The target is the dimerisation domain of a pyridine nucleotide-disulphide oxidoreductase from Halobacteria: MTGESVHVPLALTANRHGRAVGQTVSGRPTEGGGVAGTAAVKAFDVEAARTGVLDHDDARAAGFDPVRKTVTAKSRAGYYPDGSDITITLTADRDSGRVLGGSLVSEYGEGAVHRSHALVGALMEETTVLELENYDLAYAPPFNTTWDPVLVAAKVLGGQLR

The starting binder is a nanobody (VHH): QVQLVESGGGLVQAGGSLRLSCAASGYSISNLNMGWYRQAPGKERELVAGIFVLNDGPYYADSVKGRFTISRDNAKNTVYLQMNSLKPEDTAVYYCAAQDPDEPRLIYWGQGTQVTVSS

The predicted pose of the binder on its target:
């Protein structure tokens, strides 16, 4: 079969638009206490998003004591067909419980990117994991589990803080 | 131009382990989404693991979670797939793939390396 042409590397070098756009559309400016890069990508057959501080060294440099948890939960109610796993990693400050950052990955179309907006809102409001786990996020069987994966991650991470 | 060369495939008994390598040249893998696909006879290629430019941690398909680990070494421009607890259904040609996030419809493929897991 005919292979794809090599012109893509030249486009990569000259037009790195997606990364810059993702960084510049973060949920808030740095003046109010720097929300680090909010970004999303369609990578192969998956969608992924990140927001805030993911690296523990960056969190420590900003004066936090980071704690991280990764959970996997379903994208849809368990009896609903065609659901898949969403993996979410959440980082919080041990002392305050403040959410510092997170990332989500799912199969393309299974909602990781759109769920990241709850984290962006939480970061902009300096929300704690205890507050986040109580967010009234929408539920209907084709779109979510009873406990949204973001809420599951917040609950699990909150349990580790005390 | 990204070129990808896989190695490390072979024949292994069920329950065994293999480590696949994908050496990249032409561009730094730190700027690309990197992944491993596999294709069993008569089946479509499926993405089994990935490391993406968002630095959001690795992705795994459900069928390999807990058994496979993807990693990268940016200094060697190489991506690895550690495959543990191998099963006969893991038998496939394994392909390294690279994708520029700015041109997500174009995927560069390696030539593939055969993994055969015997009962």
């Amino acid at each position: 079969m005919t292979g794809e042409s090599v012109h893509v590397p030249l486009a990569l070098t000259a037009n790195r638009h997606g990364r810059a756009v993702g960084q510049t559309v973060s949920g808030r400016p740095t003046e109010g206490g720097g929300v680090a890069g909010t970004a999303a990508v369609k990578a192969f057959d998956v969608e992924a998003a990140r927001t805030g501080v993911l690296d523990h060294d960056d969190a420590r440099a900003a004066g936090f004591d980071p704690v991280r948890k990764t959970v996997t939960a379903k994208s849809r109610a368990g009896y609903y067909p065609d659901g898949s796993d969403i993996t979410i990693t959440l980082t919080a400050d041990r002392d305050s419980g403040r959410v510092l950052g997170g990332s989500l990955v799912s199969e393309y179309g299974e909602g990781a990117v759109h769920r990241s907006h709850a984290l962006v809102g939480a970061l902009m409001e300096e929300t704690t994991v205890l507050e986040l786990e109580n967010y009234d996020l929408a539920y209907a069987p084709p779109f979510n589990t009873t406990w949204d994966p973001v809420l599951v991650a917040a609950k699990v991470l909150g349990g580790q803080l005390r | 131009q990204v070129q990808l060369v896989e190695s490390g495939g072979g024949l292994v008994q069920a329950g065994g382990s293999l480590r696949l390598s994908c050496a990249a040249s032409g561009y730094s893998i730190s700027n690309l989404n990197m992944g491993w696909y596999r294709q069993a006879p008569g089946k479509e290629r499926e993405l089994v693991a990935g490391i993406f430019v968002l630095n959001d941690g690795p992705y795994y398909a459900d069928s390999v979670k807990g058994r496979f680990t993807i990693s990268r070494d940016n200094a060697k421009n190489t991506v690895y797939l550690q495959m543990n607890s191998l099963k006969p259904e893991d038998t496939a040609v394994y392909y390294c793939a690279a994708q520029d996030p700015d041109e997500p419809r174009l995927i560069y493929w390696g030539q593939g390396t055969q993994v055969t897991v015997s009962s």

Residues are numbered sequentially along each chain, not by an antibody scheme. The site is mostly strand, taking in target residues 39–43, Val46, 48–50, Ser103 and Val105, with Phe44 in a loop. At the start, binder Asn33, Tyr37, Leu47, Phe52, Ala97, Gln99 and Ile107 surround Phe44, while binder Leu54 and Tyr59 lie against the strands. Every structure and every effect on binding here is computed, and none is measured. Each mutant is compared with the template, the best design up to that point.

## Mutant 1: Q99E

With Q99E in CDR3, the modelled interface deteriorates sharply. Binder Gln99 packs against target Ala43 and Phe44 and hydrogen-bonds to the Phe44 backbone, whereas the mutant has no reliable pose. Glutamate keeps the shape but cannot donate a hydrogen bond, and its charge is probably costly beside these nonpolar residues.

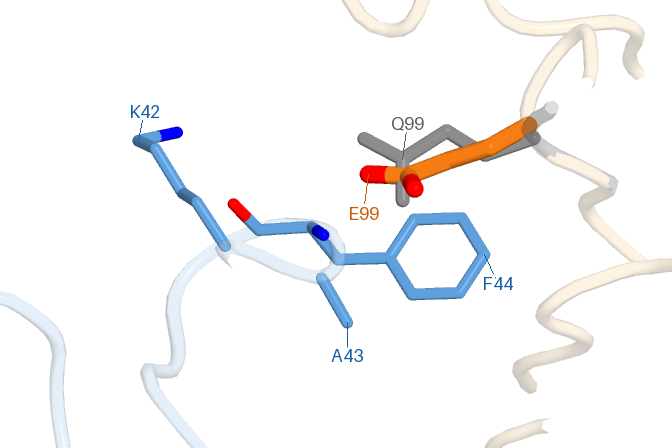
Q99E, laid onto the earlier pose near target Lys42, Ala43 and Phe44, with the old side chain gray, the new one orange and the target blue. These views use one predicted model apiece and draw its polar contacts as dashes; the text follows the consensus of the predictions, so the two can differ.

## Mutant 2: F52Y and I107L

This pair ranks far worse. In the template, CDR2 Phe52 contacts target Ala43, Phe44 and Val46, and CDR3 Ile107 also meets Phe44. The mutant cannot be placed with confidence. An added hydroxyl or a moved branch could each disturb close packing, and their effects are not separable here.

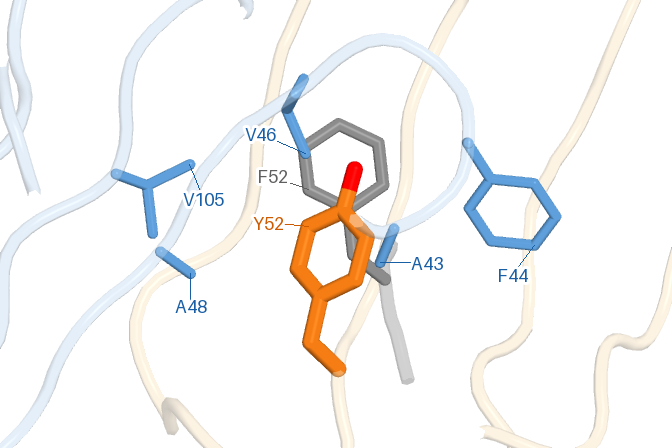
F52Y beside target Ala43, Phe44, Val46, Ala48 and Val105.

## Mutant 3: Q99K

Q99K makes the binder much less likely to bind, by the model. No dependable pose remains to replace the glutamine's packing and backbone hydrogen bond. Since both charges fare badly, the position seems to suit a neutral amide.

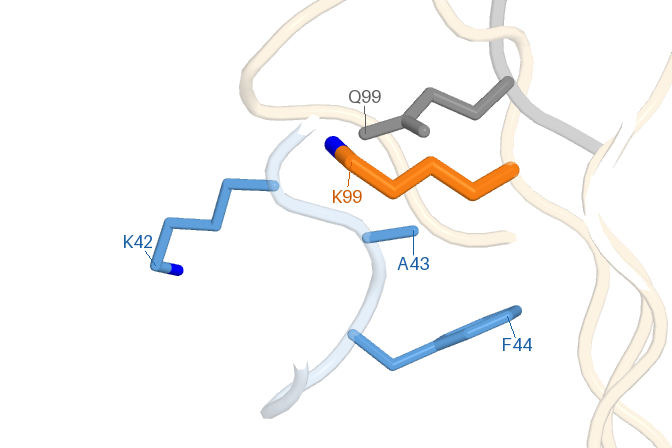
Q99K beside target Lys42, Ala43 and Phe44.

## Mutant 4: N33H and V53L

Together, N33H and V53L are superior by the score, and the mutant becomes the template. In CDR1, His33 keeps the asparagine's contacts with target Ala43 and Phe44 and adds Val41. In CDR2, Leu53 grazes Val41, where valine had no steady contact. The larger side chains plausibly cover more nonpolar surface, but the pose also moves, and neither substitution can take sole credit.

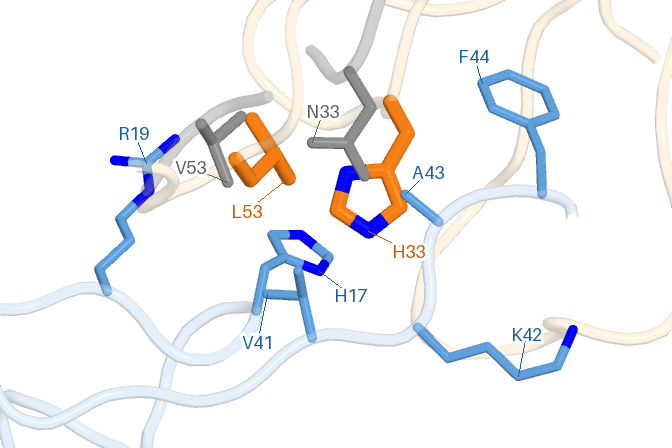
N33H and V53L with target Val41, Lys42, Ala43 and Phe44 among the residues drawn.

## Mutant 5: F52E and D100S

These substitutions are expected to hurt badly, and they leave no credible pose. CDR3 Asp100 has no regular target contact, so suspicion falls on position 52, where a carboxylate replaces a ring lying on target Ala43, Phe44 and Val46.

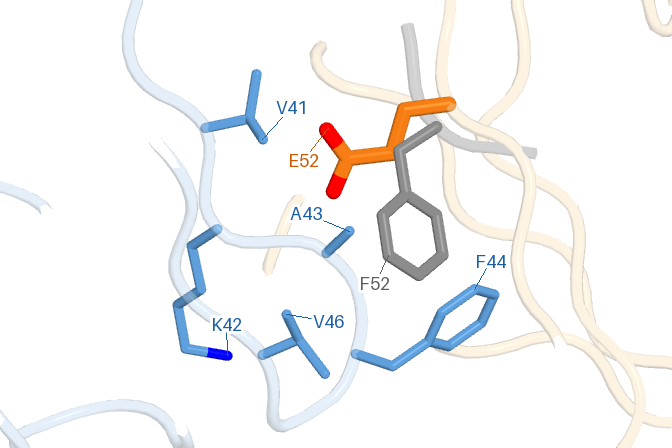
F52E, laid onto the earlier pose near target Ala43, Phe44 and Val46.

## Mutant 6: H33N and Q99E

The combination is far inferior by the score, with no trustworthy pose. It removes both the histidine that reaches target Val41 and the glutamine bonded to the Phe44 backbone. The starting design holds a pose with Asn33, while Q99E alone loses it, so Glu99 is the likelier cause.

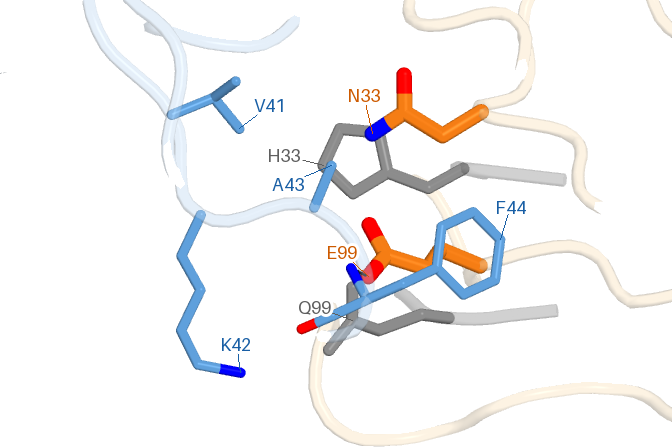
Q99E and H33N beside target Val41, Lys42, Ala43 and Phe44.

## Mutant 7: P104Y

P104Y ranks about level with the template and is not kept. CDR3 Pro104 makes no lasting contact, while tyrosine reaches target Lys42. An aromatic ring can lie along a lysine's hydrocarbon chain, but this contact apparently adds little.

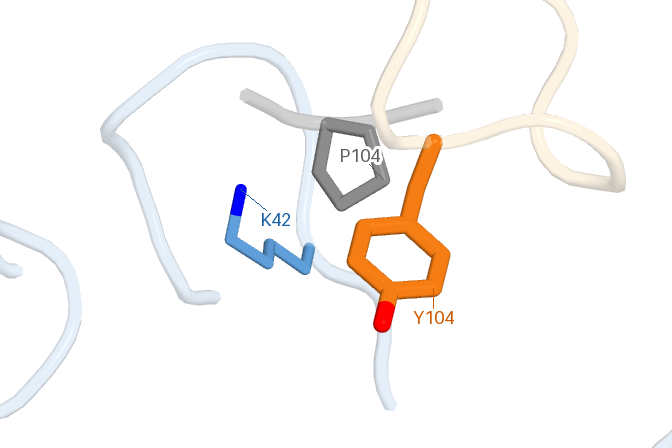
P104Y beside target Lys42.

## Mutant 8: M34I and G35F

The modelled interface deteriorates greatly with this CDR1 pair. Met34 and Gly35 only brush target Phe44, yet the mutant has no convincing pose. A ring in place of glycine may fill the space Phe44 needs, or isoleucine may disturb the nanobody's core.

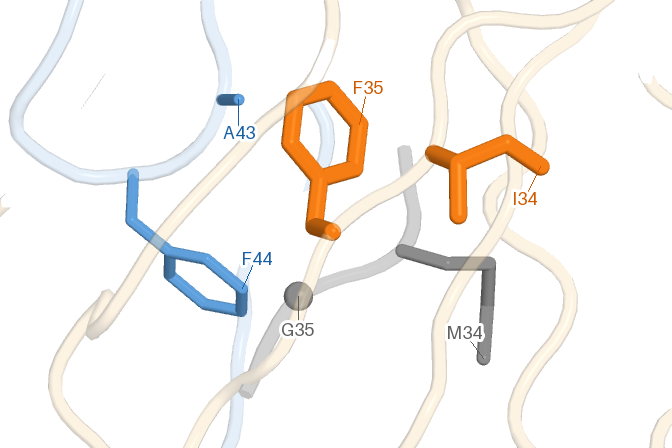
G35F and M34I near target Ala43 and Phe44.

## Mutant 9: N55D and D56N

Swapping these CDR2 neighbours is expected to help, and both substitutions enter the template. Asn55 only skims target Arg50, whereas Asp55 forms a salt bridge with it. Asp56 packs on target Leu54 and hydrogen-bonds to Ser103, but Asn56 has just light contacts with those residues and with Ala48, Arg50 and Val105, in a shifted pose. Net charge is unchanged, so the gain may come from placing the carboxylate where it can pair with the arginine.

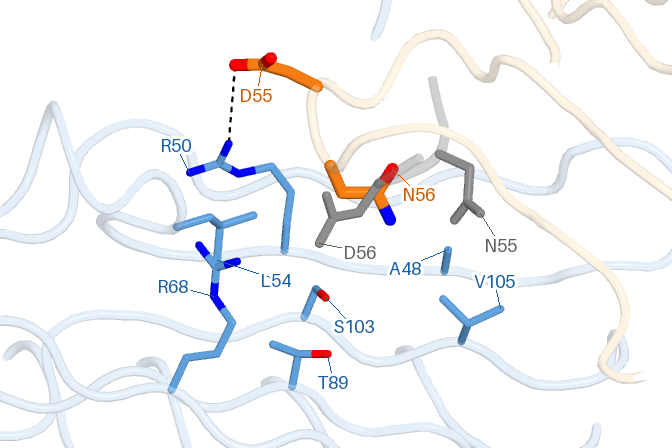
D56N and N55D with target Ala48, Arg50, Leu54, Ser103 and Val105 among the residues drawn.

## Mutant 10: Y108F

Y108F leaves the score essentially unchanged, and the template stays. The pose moves, but neither ring at this CDR3 position touches the target consistently, so the hydroxyl seems to contribute little.

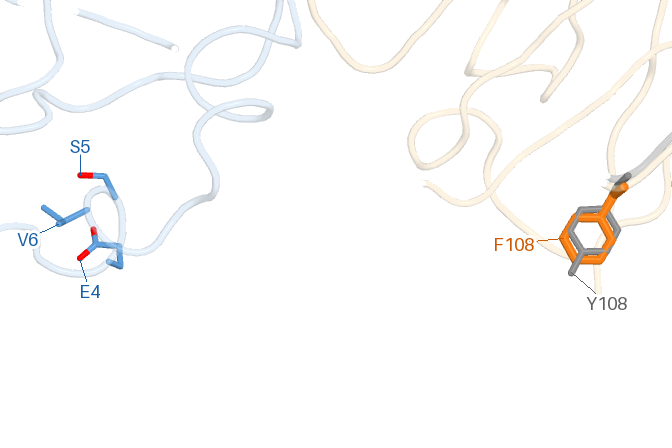
Y108F with target Glu4, Ser5 and Val6.

## Mutant 11: H33N and N56D

Reverting these two positions makes the binder less likely to bind, by the model. Asn33 retains target Ala43 and Phe44 but loses Val41. Asp56 makes the same faint contacts as Asn56 and puts a second negative charge beside binder Asp55. The lost contact fits a benefit from His33, although the extra charge could also be responsible.

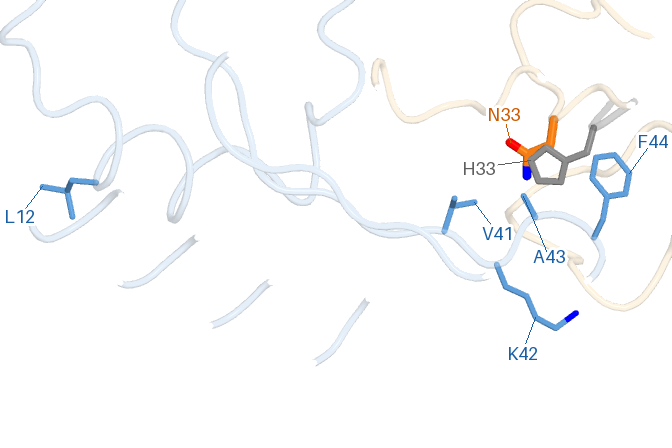
H33N with target Leu12, Val41, Lys42, Ala43 and Phe44.

## Mutant 12: F52W and L54V

This CDR2 pair ranks much worse and yields no confident placement. Binder Leu54 spans target Ala39, Ala40, Val41, Ala48, Ala49 and Arg50, a patch that the shorter valine may not fill. Tryptophan may in turn be too bulky against Ala43, Phe44 and Val46. Every mutant so far that replaces Phe52 fares badly, though each carries a second substitution.

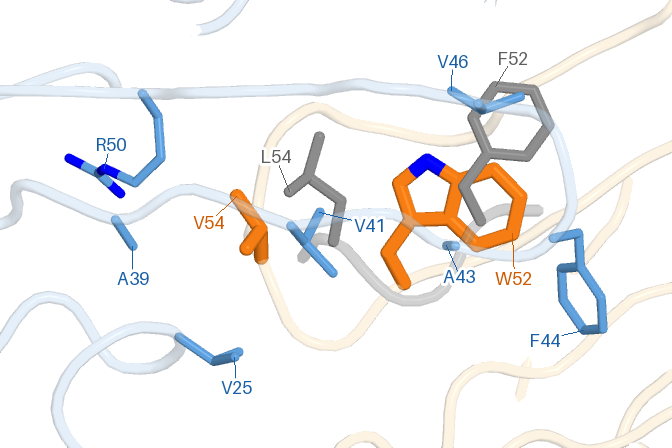
L54V and F52W with target Ala39, Val41, Ala43, Phe44, Val46 and Arg50 among the residues drawn.

## Mutant 13: D100L and E103G

Removing these two CDR3 acids is neutral by the score, and the mutant is set aside. Neither position has a steady target contact before or after. The pose shifts and binder Gln99 loses its packing on target Ala43, at no evident net cost. This tolerance at position 100 supports the inference that F52E drives the loss in mutant 5.

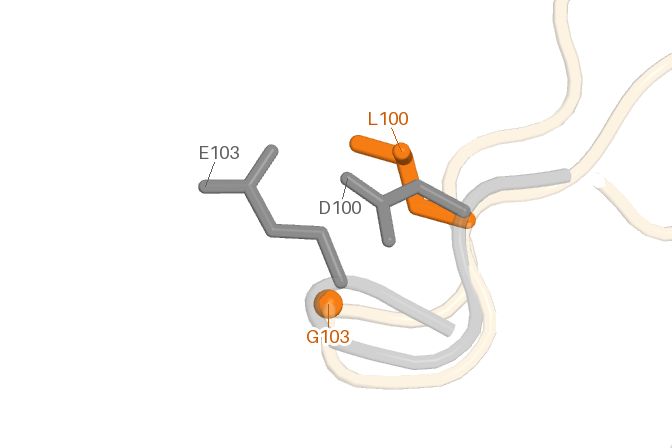
E103G and D100L, with the old binder laid onto the new pose and no target residue close enough to draw.

## Mutant 14: P101R and I107K

With these CDR3 substitutions, the modelled interface deteriorates. Position 101 has no steady contact as either proline or arginine. Ile107 packs against target Phe44, whereas Lys107 gives that up and sits near the like-charged Lys42. In the altered pose, binder Gln99 gains a hydrogen bond to the Lys42 backbone, which is evidently not enough. Lost packing and repulsion are plausible causes, though removing the proline may also loosen the loop.

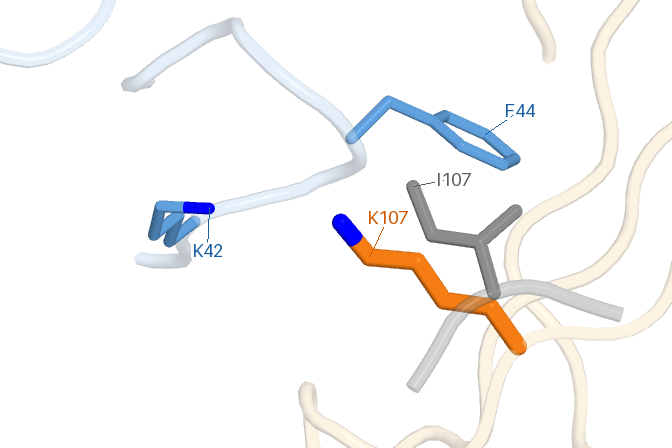
I107K beside target Lys42 and Phe44.

## Mutant 15: A97F

A97F is far inferior by the score. Ala97, at the base of CDR3, packs directly on target Phe44, and the mutant has no settled pose. The methyl group probably lines a snug pocket with no room for a second ring.

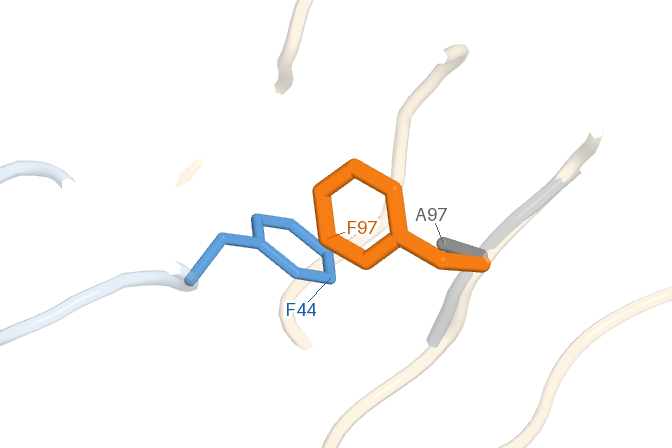
A97F, laid onto the earlier pose beside target Phe44.

## Mutant 16: G57I

G57I ranks better and is carried forward. CDR2 Gly57 has no steady contact, while isoleucine packs against target Ser103. The pose adjusts: binder Asp55 now packs on target Leu54, and framework Asp62 gains a salt bridge with Lys74 and contact with Asp85. The benefit may come from filling a gap, from stiffening the loop, or from these more distant contacts.

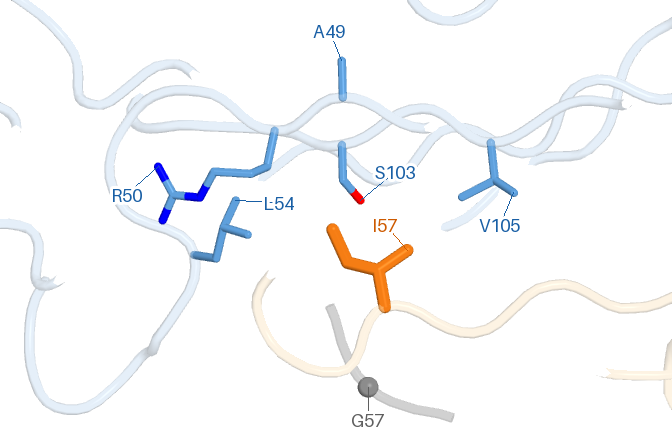
G57I with target Ala49, Arg50, Leu54, Ser103 and Val105.

## What the target wants

The best design carries N33H, V53L, N55D, D56N and G57I: QVQLVESGGGLVQAGGSLRLSCAASGYSISNLHMGWYRQAPGKERELVAGIFLLDNIPYYADSVKGRFTISRDNAKNTVYLQMNSLKPEDTAVYYCAAQDPDEPRLIYWGQGTQVTVSS

It ranks far better than the start, and its predicted interface is moderately confident.

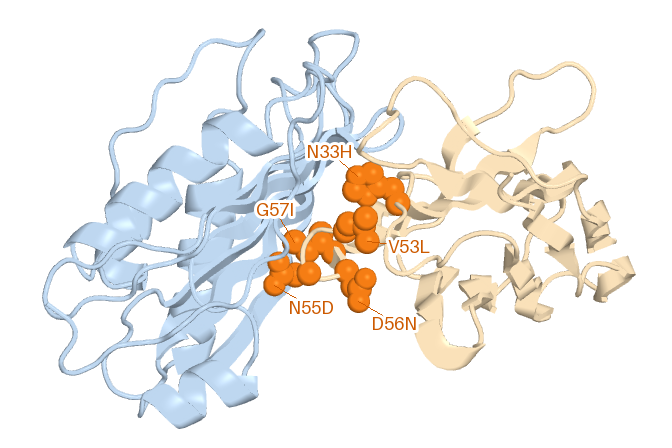
The whole final complex, with the target pale blue, the binder pale orange and the side chains that differ from the start as orange spheres.

The predictions favor a close-fitting, uncharged pocket around target Phe44, built from binder His33, Tyr37, Leu47, Phe52, Ala97, Gln99 and Ile107. Position 97 should stay small, and probably 35 too. Position 99 suits a neutral amide that bonds to the backbone. Paired substitutions suggest keeping phenylalanine at 52, a nonpolar chain at 107, and histidine at 33 to reach Val41.

Along the strands, the favored design lays binder Leu54 on the patch around target Val41 and Ala48, Tyr59 on Val46, Val105 and Glu107, and Ile57 on Ser103. Its paired charges lie away from the pocket: binder Asp55, beside a neutral Asn56, meets Arg50, Asp62 meets Lys74, and Lys65 meets Asp85. Asp62 also remains close to the like-charged Asp85.

The changes predicted to hurt are those that bring charge or excess bulk against Phe44, and probably a positive side chain near target Lys42. The substitutions tried at binder positions 100, 103, 104 and 108 offer no computed gain.